# Fitting a minibinder to a Pasteurellaceae guanylate kinase

The surface this binder covers on guanylate kinase from Pasteurellaceae centers on an exposed strand edge and the helix beside it, with more helices and loops around the rim. The binder, a 93-residue miniprotein, lays its first strand along that edge and its first helix against the target's helix.

Target sequence: MKTIFILPPSREELKKRLVGRGQDSEETIAKRMAEAKSEISHYSEFDYVIVNDDFQQALSELKAILTAERLKLASQEIRHKALIEQLLAK

Starting binder: QPLIDDETLEAALKAFQPVFPDLPFAVKLSDNELELQGSFFDGDDEVYITLIVEVDDDGDDLYSAYQERNGELTGEATIDASVEEVFDRVLNQ

Backbone model:
Amino acid sequence: MKTIFILPPSREELKKRLVGRGQDSEETIAKRMAEAKSEISHYSEFDYVIVNDDFQQALSELKAILTAERLKLASQEIRHKALIEQLLAK
Amino acid sequence: QPLIDDETLEAALKAFQPVFPDLPFAVKLSDNELELQGSFFDGDDEVYITLIVEVDDDGDDLYSAYQERNGELTGEATIDASVEEVFDRVLNQ
Repeated sequence: MKTIFILPPSREELKKRLVGRGQDSEETIAKRMAEAKSEISHYSEFDYVIVNDDFQQALSELKAILTAERLKLASQEIRHKALIEQLLAK
Repeated sequence: QPLIDDETLEAALKAFQPVFPDLPFAVKLSDNELELQGSFFDGDDEVYITLIVEVDDDGDDLYSAYQERNGELTGEATIDASVEEVFDRVLNQ
């Protein structure tokens, strides 16, 4: 199992999303920015980080991680057990 | 064991990302399971949305979604149809 943290593309875009609800005070928005910053500060606890600027790029990067997980020895030994046994037979 | 495929990953991300446009969120990924989780504030309430995609033993996708508000479960659905449908059920509760 791998963990991936998805980052917003910029501080400006993050703030725009937090403001875009339109009902919150400036103080509430500042609190939300601080909370988001606190969550983002944990990025180094994840196995991977992806910046979500372009959807297709982020998707391609997630697909690459999925492919890498499929190729791990533990997974491939199970998936190709019959082949490996055949190749190792006397 | 059946695996999460690229089309399933794409469908899950397409459904999940509009709920969290340009907000941070987390992904957990394994051979047969995908979990996406993020949070936002609705007024004073902290709302967590979780989407889980699992591939069952028959190779069928199973979609589960959960909404928690201030630590309490406020919506949940599990269906074998589509990720968009599971979100519609949870977010409209």

All structures and binding effects here are predictions, so they may be mistaken. Each step mutates the reference, the best design so far. Residues are the binder's unless marked as the target's.

## The first helix, strand and nearby loops

Q: Step 1 makes D6→F/L29→M, in the first helix and first strand. What happens?

A: The result is a better predicted binder and becomes the reference. F6 gives up aspartate's salt bridge to target R70 but reaches target L66. M29 keeps its backbone hydrogen bond to target K2 and extends from target L66 to I4 and I65. D31 also gains bonds to target R70 and R79. Fuller nonpolar coverage may help, though the mutations share the credit.

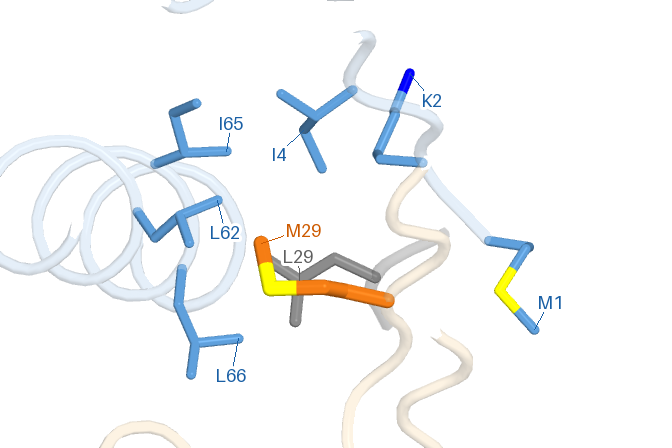
L29→M near target I4, I65 and L66, with the old side chain gray, the new one orange and target residues blue. Throughout, dashed lines are the polar contacts of just the one model drawn; the text follows the consensus of the predictions, so the two can differ.

Q: What does Q17→N/L23→N do in step 2?

A: It is predicted to weaken binding. N17, in the helix, preserves glutamine's contacts with target N52 and F55. In the loop, L23 lay against target R17 and L18, whereas the polar N23 only grazes target L14 and L18, making it the likelier cause.

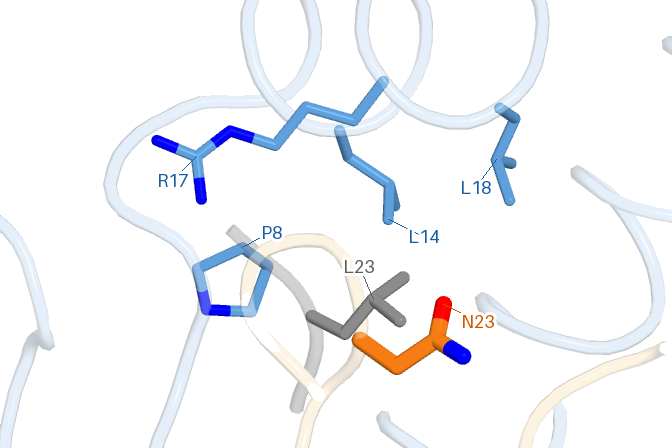
L23→N near target L14, R17 and L18.

Q: How does step 3, F6→Q/E10→D/F25→V, fare?

A: Predicted binding is about the same, and the reference stays. Q6 trades target L66 for a hydrogen bond to target T67, and D10 trades target L59 for a salt bridge to target K63. V25 loses side-chain contact with target I6 but keeps the backbone pairing. Polar gains may offset the lost packing.

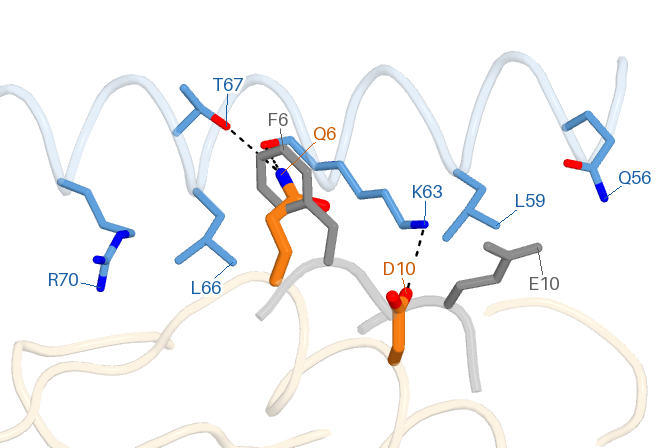
F6→Q/E10→D near target L59, K63, L66 and T67.

Q: What follows from L13→I/D31→Y in step 4?

A: This is a far poorer predicted binder. I13 meets target F55, L59 and L62 just as leucine did. Y31, in the loop after the first strand, loses aspartate's backbone hydrogen bond to target R70 and its salt bridge to target R79. Removing an acid beside these arginines is a plausible cause.

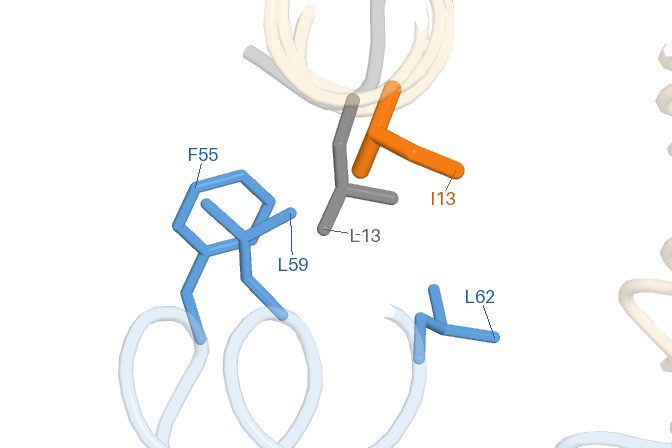
L13→I beside target F55, L59 and L62.

Q: And I4→Q/D31→Q/E33→L in step 5?

A: Predicted binding weakens sharply. Q4 keeps the backbone bond to target R70 and adds a hydrogen bond to target R79. However, Q31 merely brushes target S75, and L33 largely loses glutamate's contact with target M1. A neutral residue at 31 again accompanies a large loss, though it is not tested alone.

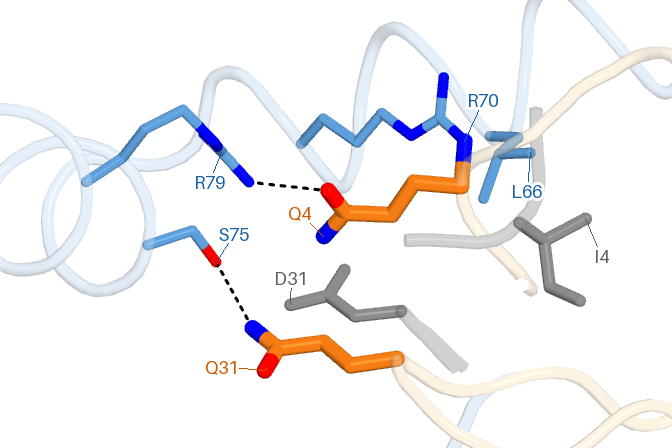
I4→Q/D31→Q near target R70, S75 and R79.

Q: Step 6 puts L9→I/K14→I into the helix. With what result?

A: The variant is a poorer predicted binder. L9 nestled against target L59, L62 and K63, while I9 makes only glancing contact with target L66. I14 still meets target F55. Isoleucine branches closer to the backbone than leucine and may fit position 9 less well.

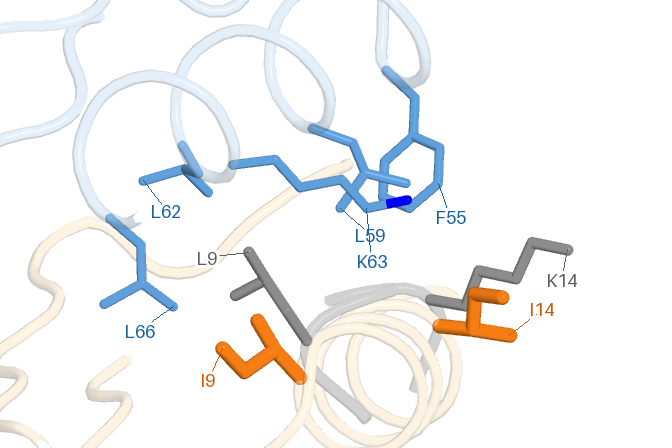
L9→I/K14→I near target F55, L59, L62, K63 and L66.

## The sheet and the rim

Q: What comes of step 7, E33→A/S39→G, in the second strand?

A: The pair is predicted to weaken binding. A33 loses target M1, and G39 loses serine's faint contact with target E39. Such small losses explain little; glycine may also destabilize the strand.

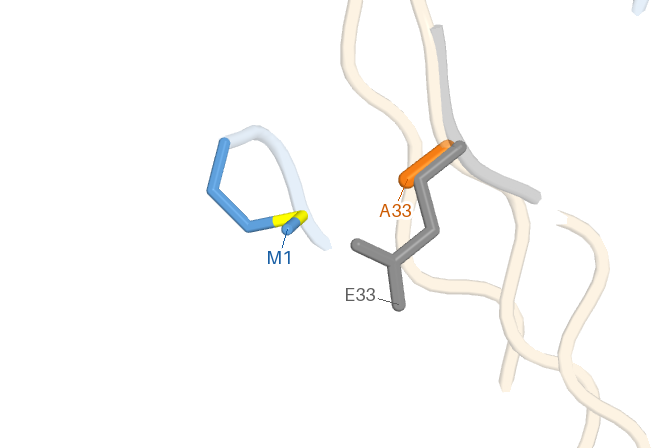
E33→A near target M1.

Q: How does I4→E/F41→Y behave in step 8?

A: It gives a much poorer predicted binder. E4, in the opening loop, loses the backbone bond to target R70, and neighboring L3 and D31 let go of that arginine too. Y41 stays against target R32 and turns phenylalanine's contact with target E35 into a hydrogen bond. The disruption around target R70 looks more suspect.

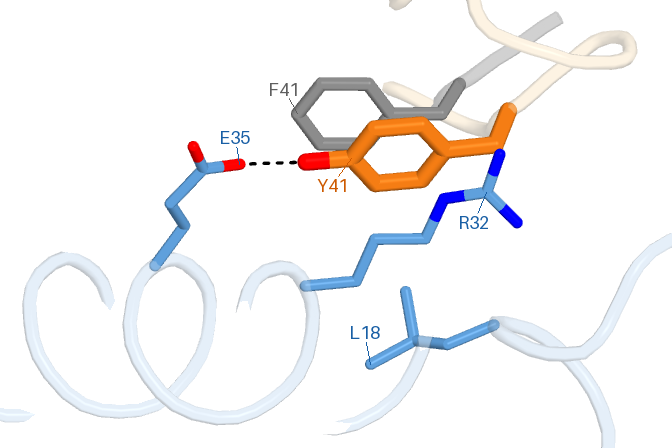
F41→Y near target L18, R32 and E35.

Q: What about Q17→R/F41→Y in step 9?

A: Predicted binding hardly changes. R17 retains target N52 and F55 and adds a hydrogen bond to the backbone of target D53, while Y41 keeps phenylalanine's partners. Since tyrosine is tolerated here, I4→E probably drove the loss in step 8.

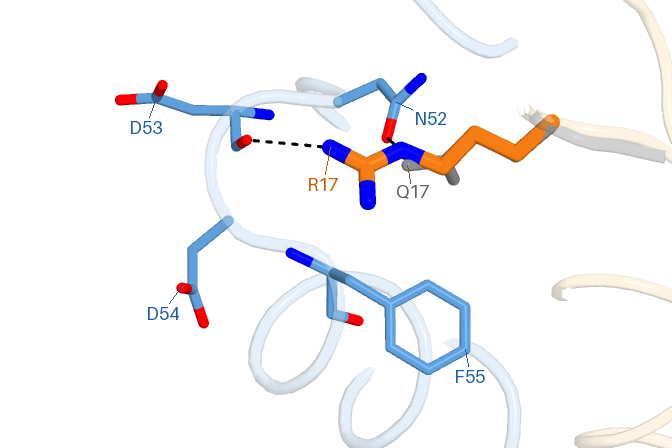
Q17→R near target N52, D53 and F55.

Q: Step 10 tries K14→A/P24→R. What is the effect?

A: Binding is predicted to weaken greatly. A14 still touches target F55. P24, just before the first strand, sat against target F5, P8 and I40; R24 leaves them for a salt bridge with target E39. An exposed charge pair seems a poor exchange for that nonpolar patch.

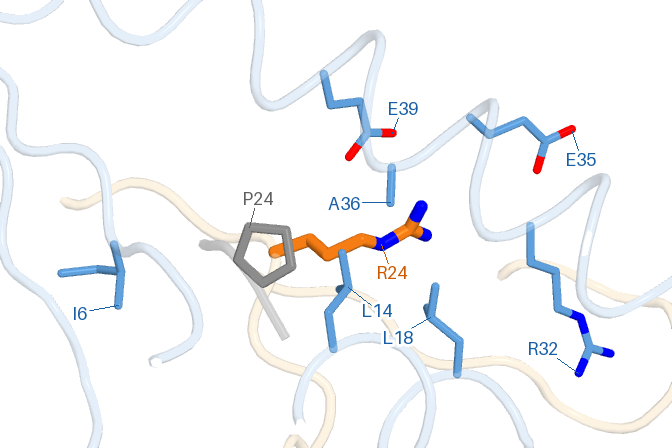
P24→R near target E35, A36 and E39.

Q: Where does D31→E/Y48→L lead in step 11?

A: It leaves predicted binding roughly level. E31 loses the backbone bond to target R70 but keeps the salt bridge to target R79 and hydrogen-bonds to target S75. L48, in the third strand, sheds only a marginal contact with target E39. Set beside steps 4 and 5, this suggests that negative charge matters at 31.

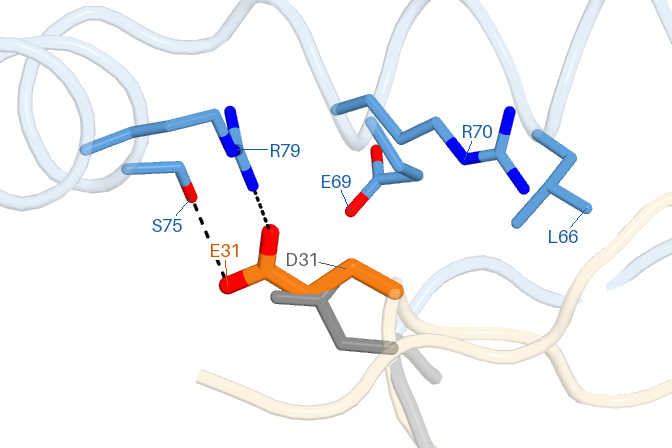
D31→E near target R70, S75 and R79.

## The strand pairing and the helix face

Q: What happens with F6→N/E10→A/V27→R in step 12?

A: The design is a far poorer predicted binder, and it shifts on the target. N6 and A10 keep only faint contact with target K63 and L59, respectively. V27 paired with the backbone of target I4 and lay against target I4 and I6; R27 loses all of this. A long, charged side chain probably cannot fit that nonpolar seam.

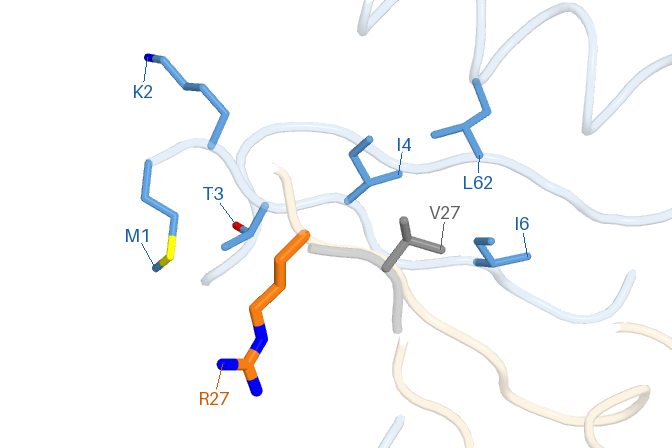
V27→R near target M1, K2, T3, I4 and I6.

Q: How does F6→K/L23→W turn out in step 13?

A: It is predicted to weaken binding. K6 swaps target L66 for a hydrogen bond to target T67. W23 leaves target R17 and L18 for target N52, F55, A58, L59 and L62, while L13 loses target F55 and L59. The large ring may displace the binder's own helix contacts.

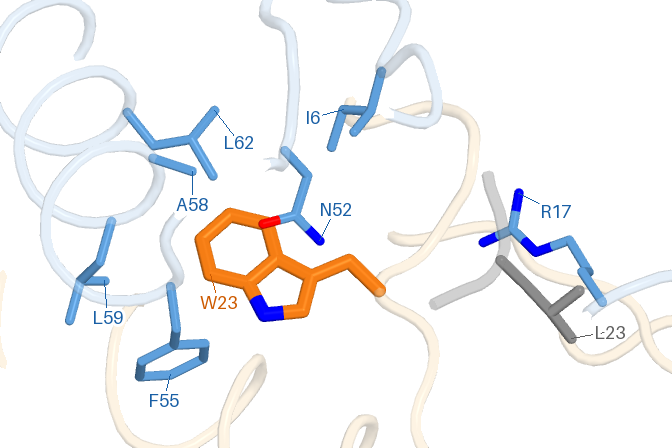
L23→W near target N52, F55, L59 and L62, with the old binder laid onto the new pose.

Q: What does step 14, L13→F/K14→M/M29→W, produce?

A: A poorer predicted binder. F13 adds target A58 to leucine's partners, and M14 stays on target F55. W29 keeps its backbone pairing and target L66, but abandons target I4 and I65 for target K2, E69 and R70. Tryptophan may be too bulky for the space methionine filled.

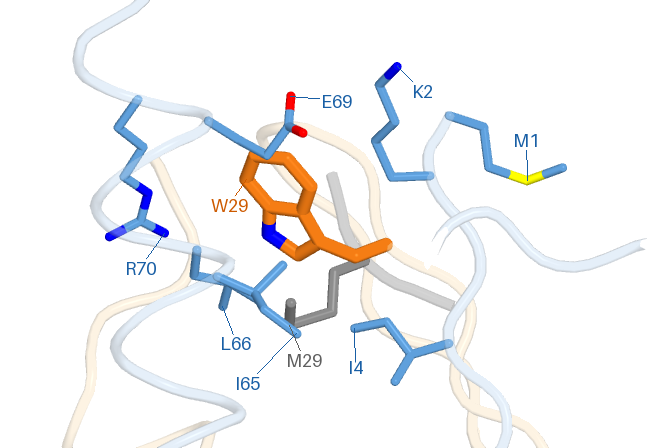
M29→W near target I4, I65, L66, E69 and R70.

Q: What is the effect of K14→R/P21→E/A26→T in step 15?

A: The combination is predicted to strengthen binding and becomes the reference. R14 stays on target F55. E21 keeps the backbone bond to target R17 but loses proline's packing there. T26 adds target F5 to alanine's contact with target F46, and V27 now reaches target L62. Threonine suits strands and may tighten the seam, but its share is not isolated.

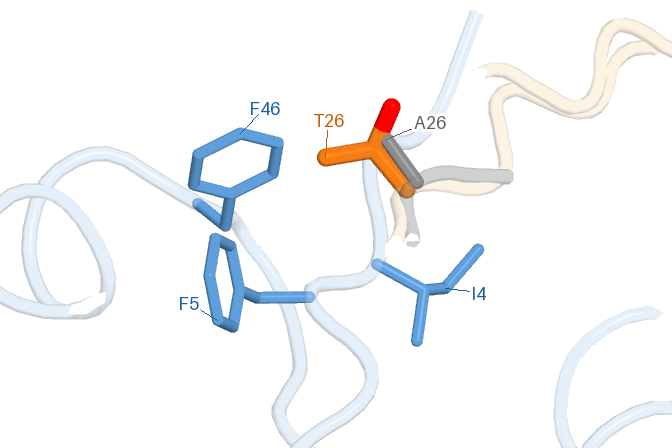
A26→T beside target F5 and F46.

Q: How does V27→I/E33→K compare in step 16?

A: Predicted binding is essentially unchanged. I27 preserves valine's backbone pairing and contacts with target I4, I6 and L62, as suits a similar branched, nonpolar residue. K33 loses target M1, so that contact appears dispensable.

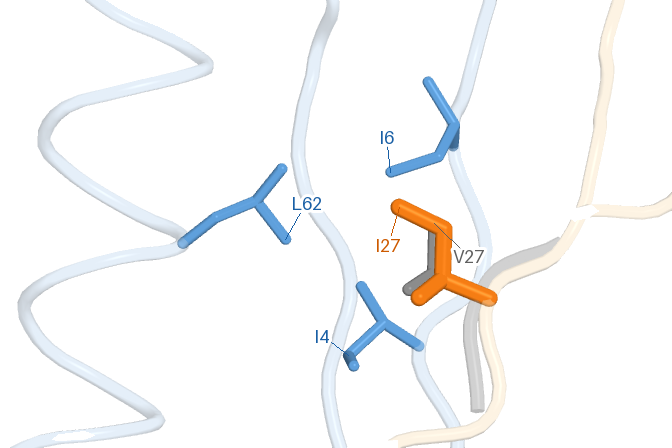
V27→I beside target I4, I6 and L62.

## The loop leading into the first strand

Q: What does D22→G/F25→Y do in step 17?

A: It makes little difference to predicted binding. G22 removes a negative charge near target E13 but gives up most of aspartate's contact with target P9, E13 and R17, and these effects may cancel. Y25 engages target I6 as phenylalanine did.

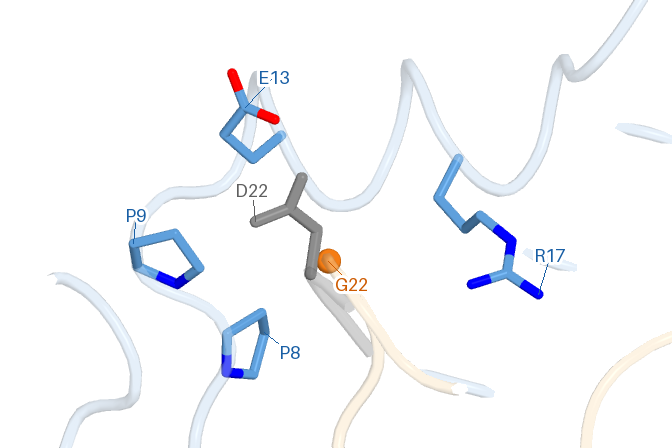
D22→G near target P9, E13 and R17.

Q: And P24→Y/F41→Y in step 18?

A: Predicted binding stays about level, so neither is kept. Y24 loses target P8 but holds target F5 and I40 and adds target L14, A36 and E39. Y41 hydrogen-bonds to target E35. Unlike arginine, tyrosine at 24 still covers the nonpolar patch, which may explain why it is tolerated.

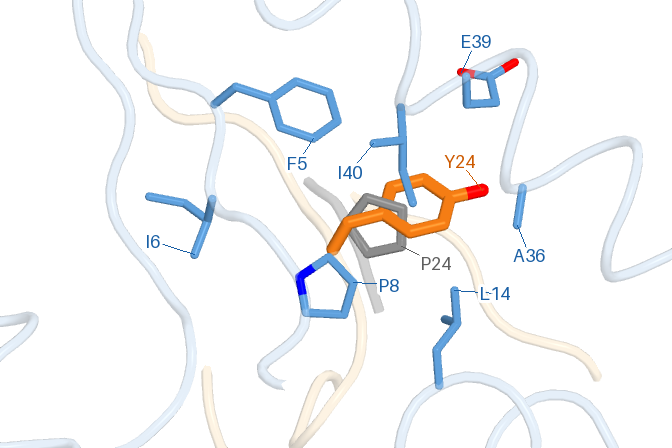
P24→Y near target F5, P8, L14 and I40.

## What this target asks of a binder

The best design comes from step 15 and carries D6→F/K14→R/P21→E/A26→T/L29→M. It is a far better predicted binder than the start, with a confidently modelled interface.

Final binder: QPLIDFETLEAALRAFQPVFEDLPFTVKMSDNELELQGSFFDGDDEVYITLIVEVDDDGDDLYSAYQERNGELTGEATIDASVEEVFDRVLNQ

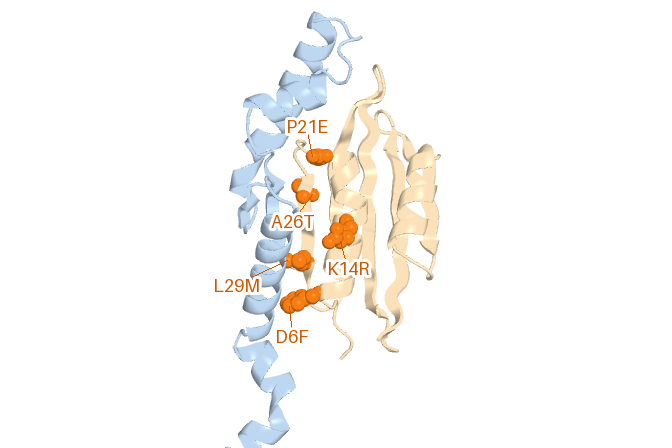
The final complex, with the target pale blue, the binder pale orange and side chains that differ from the start as orange spheres.

The predictions favor a strand whose backbone at 25, 27 and 29 pairs with target I6, I4 and K2. They favor valine or isoleucine at 27, methionine at 29 toward target I65 and L66, and possibly threonine at 26 toward target F5 and F46.

In the helix, they favor leucines at 9 and 13 against the surface formed by target F55, L59 and L62. In the loops, they favor isoleucine at 4 and an acid at 31 near target R70 and R79, leucine at 23 beside target R17, and proline or tyrosine at 24 over target F5 and I40. Positions 17, 22, 25, 33 and 41 tolerate some change.

Because mutations came in groups, the warnings are inferences. The predictions argue against arginine at 24 or 27, glutamate at 4, a neutral residue at 31, asparagine at 23, tryptophan at 23 or 29, and glycine at 39.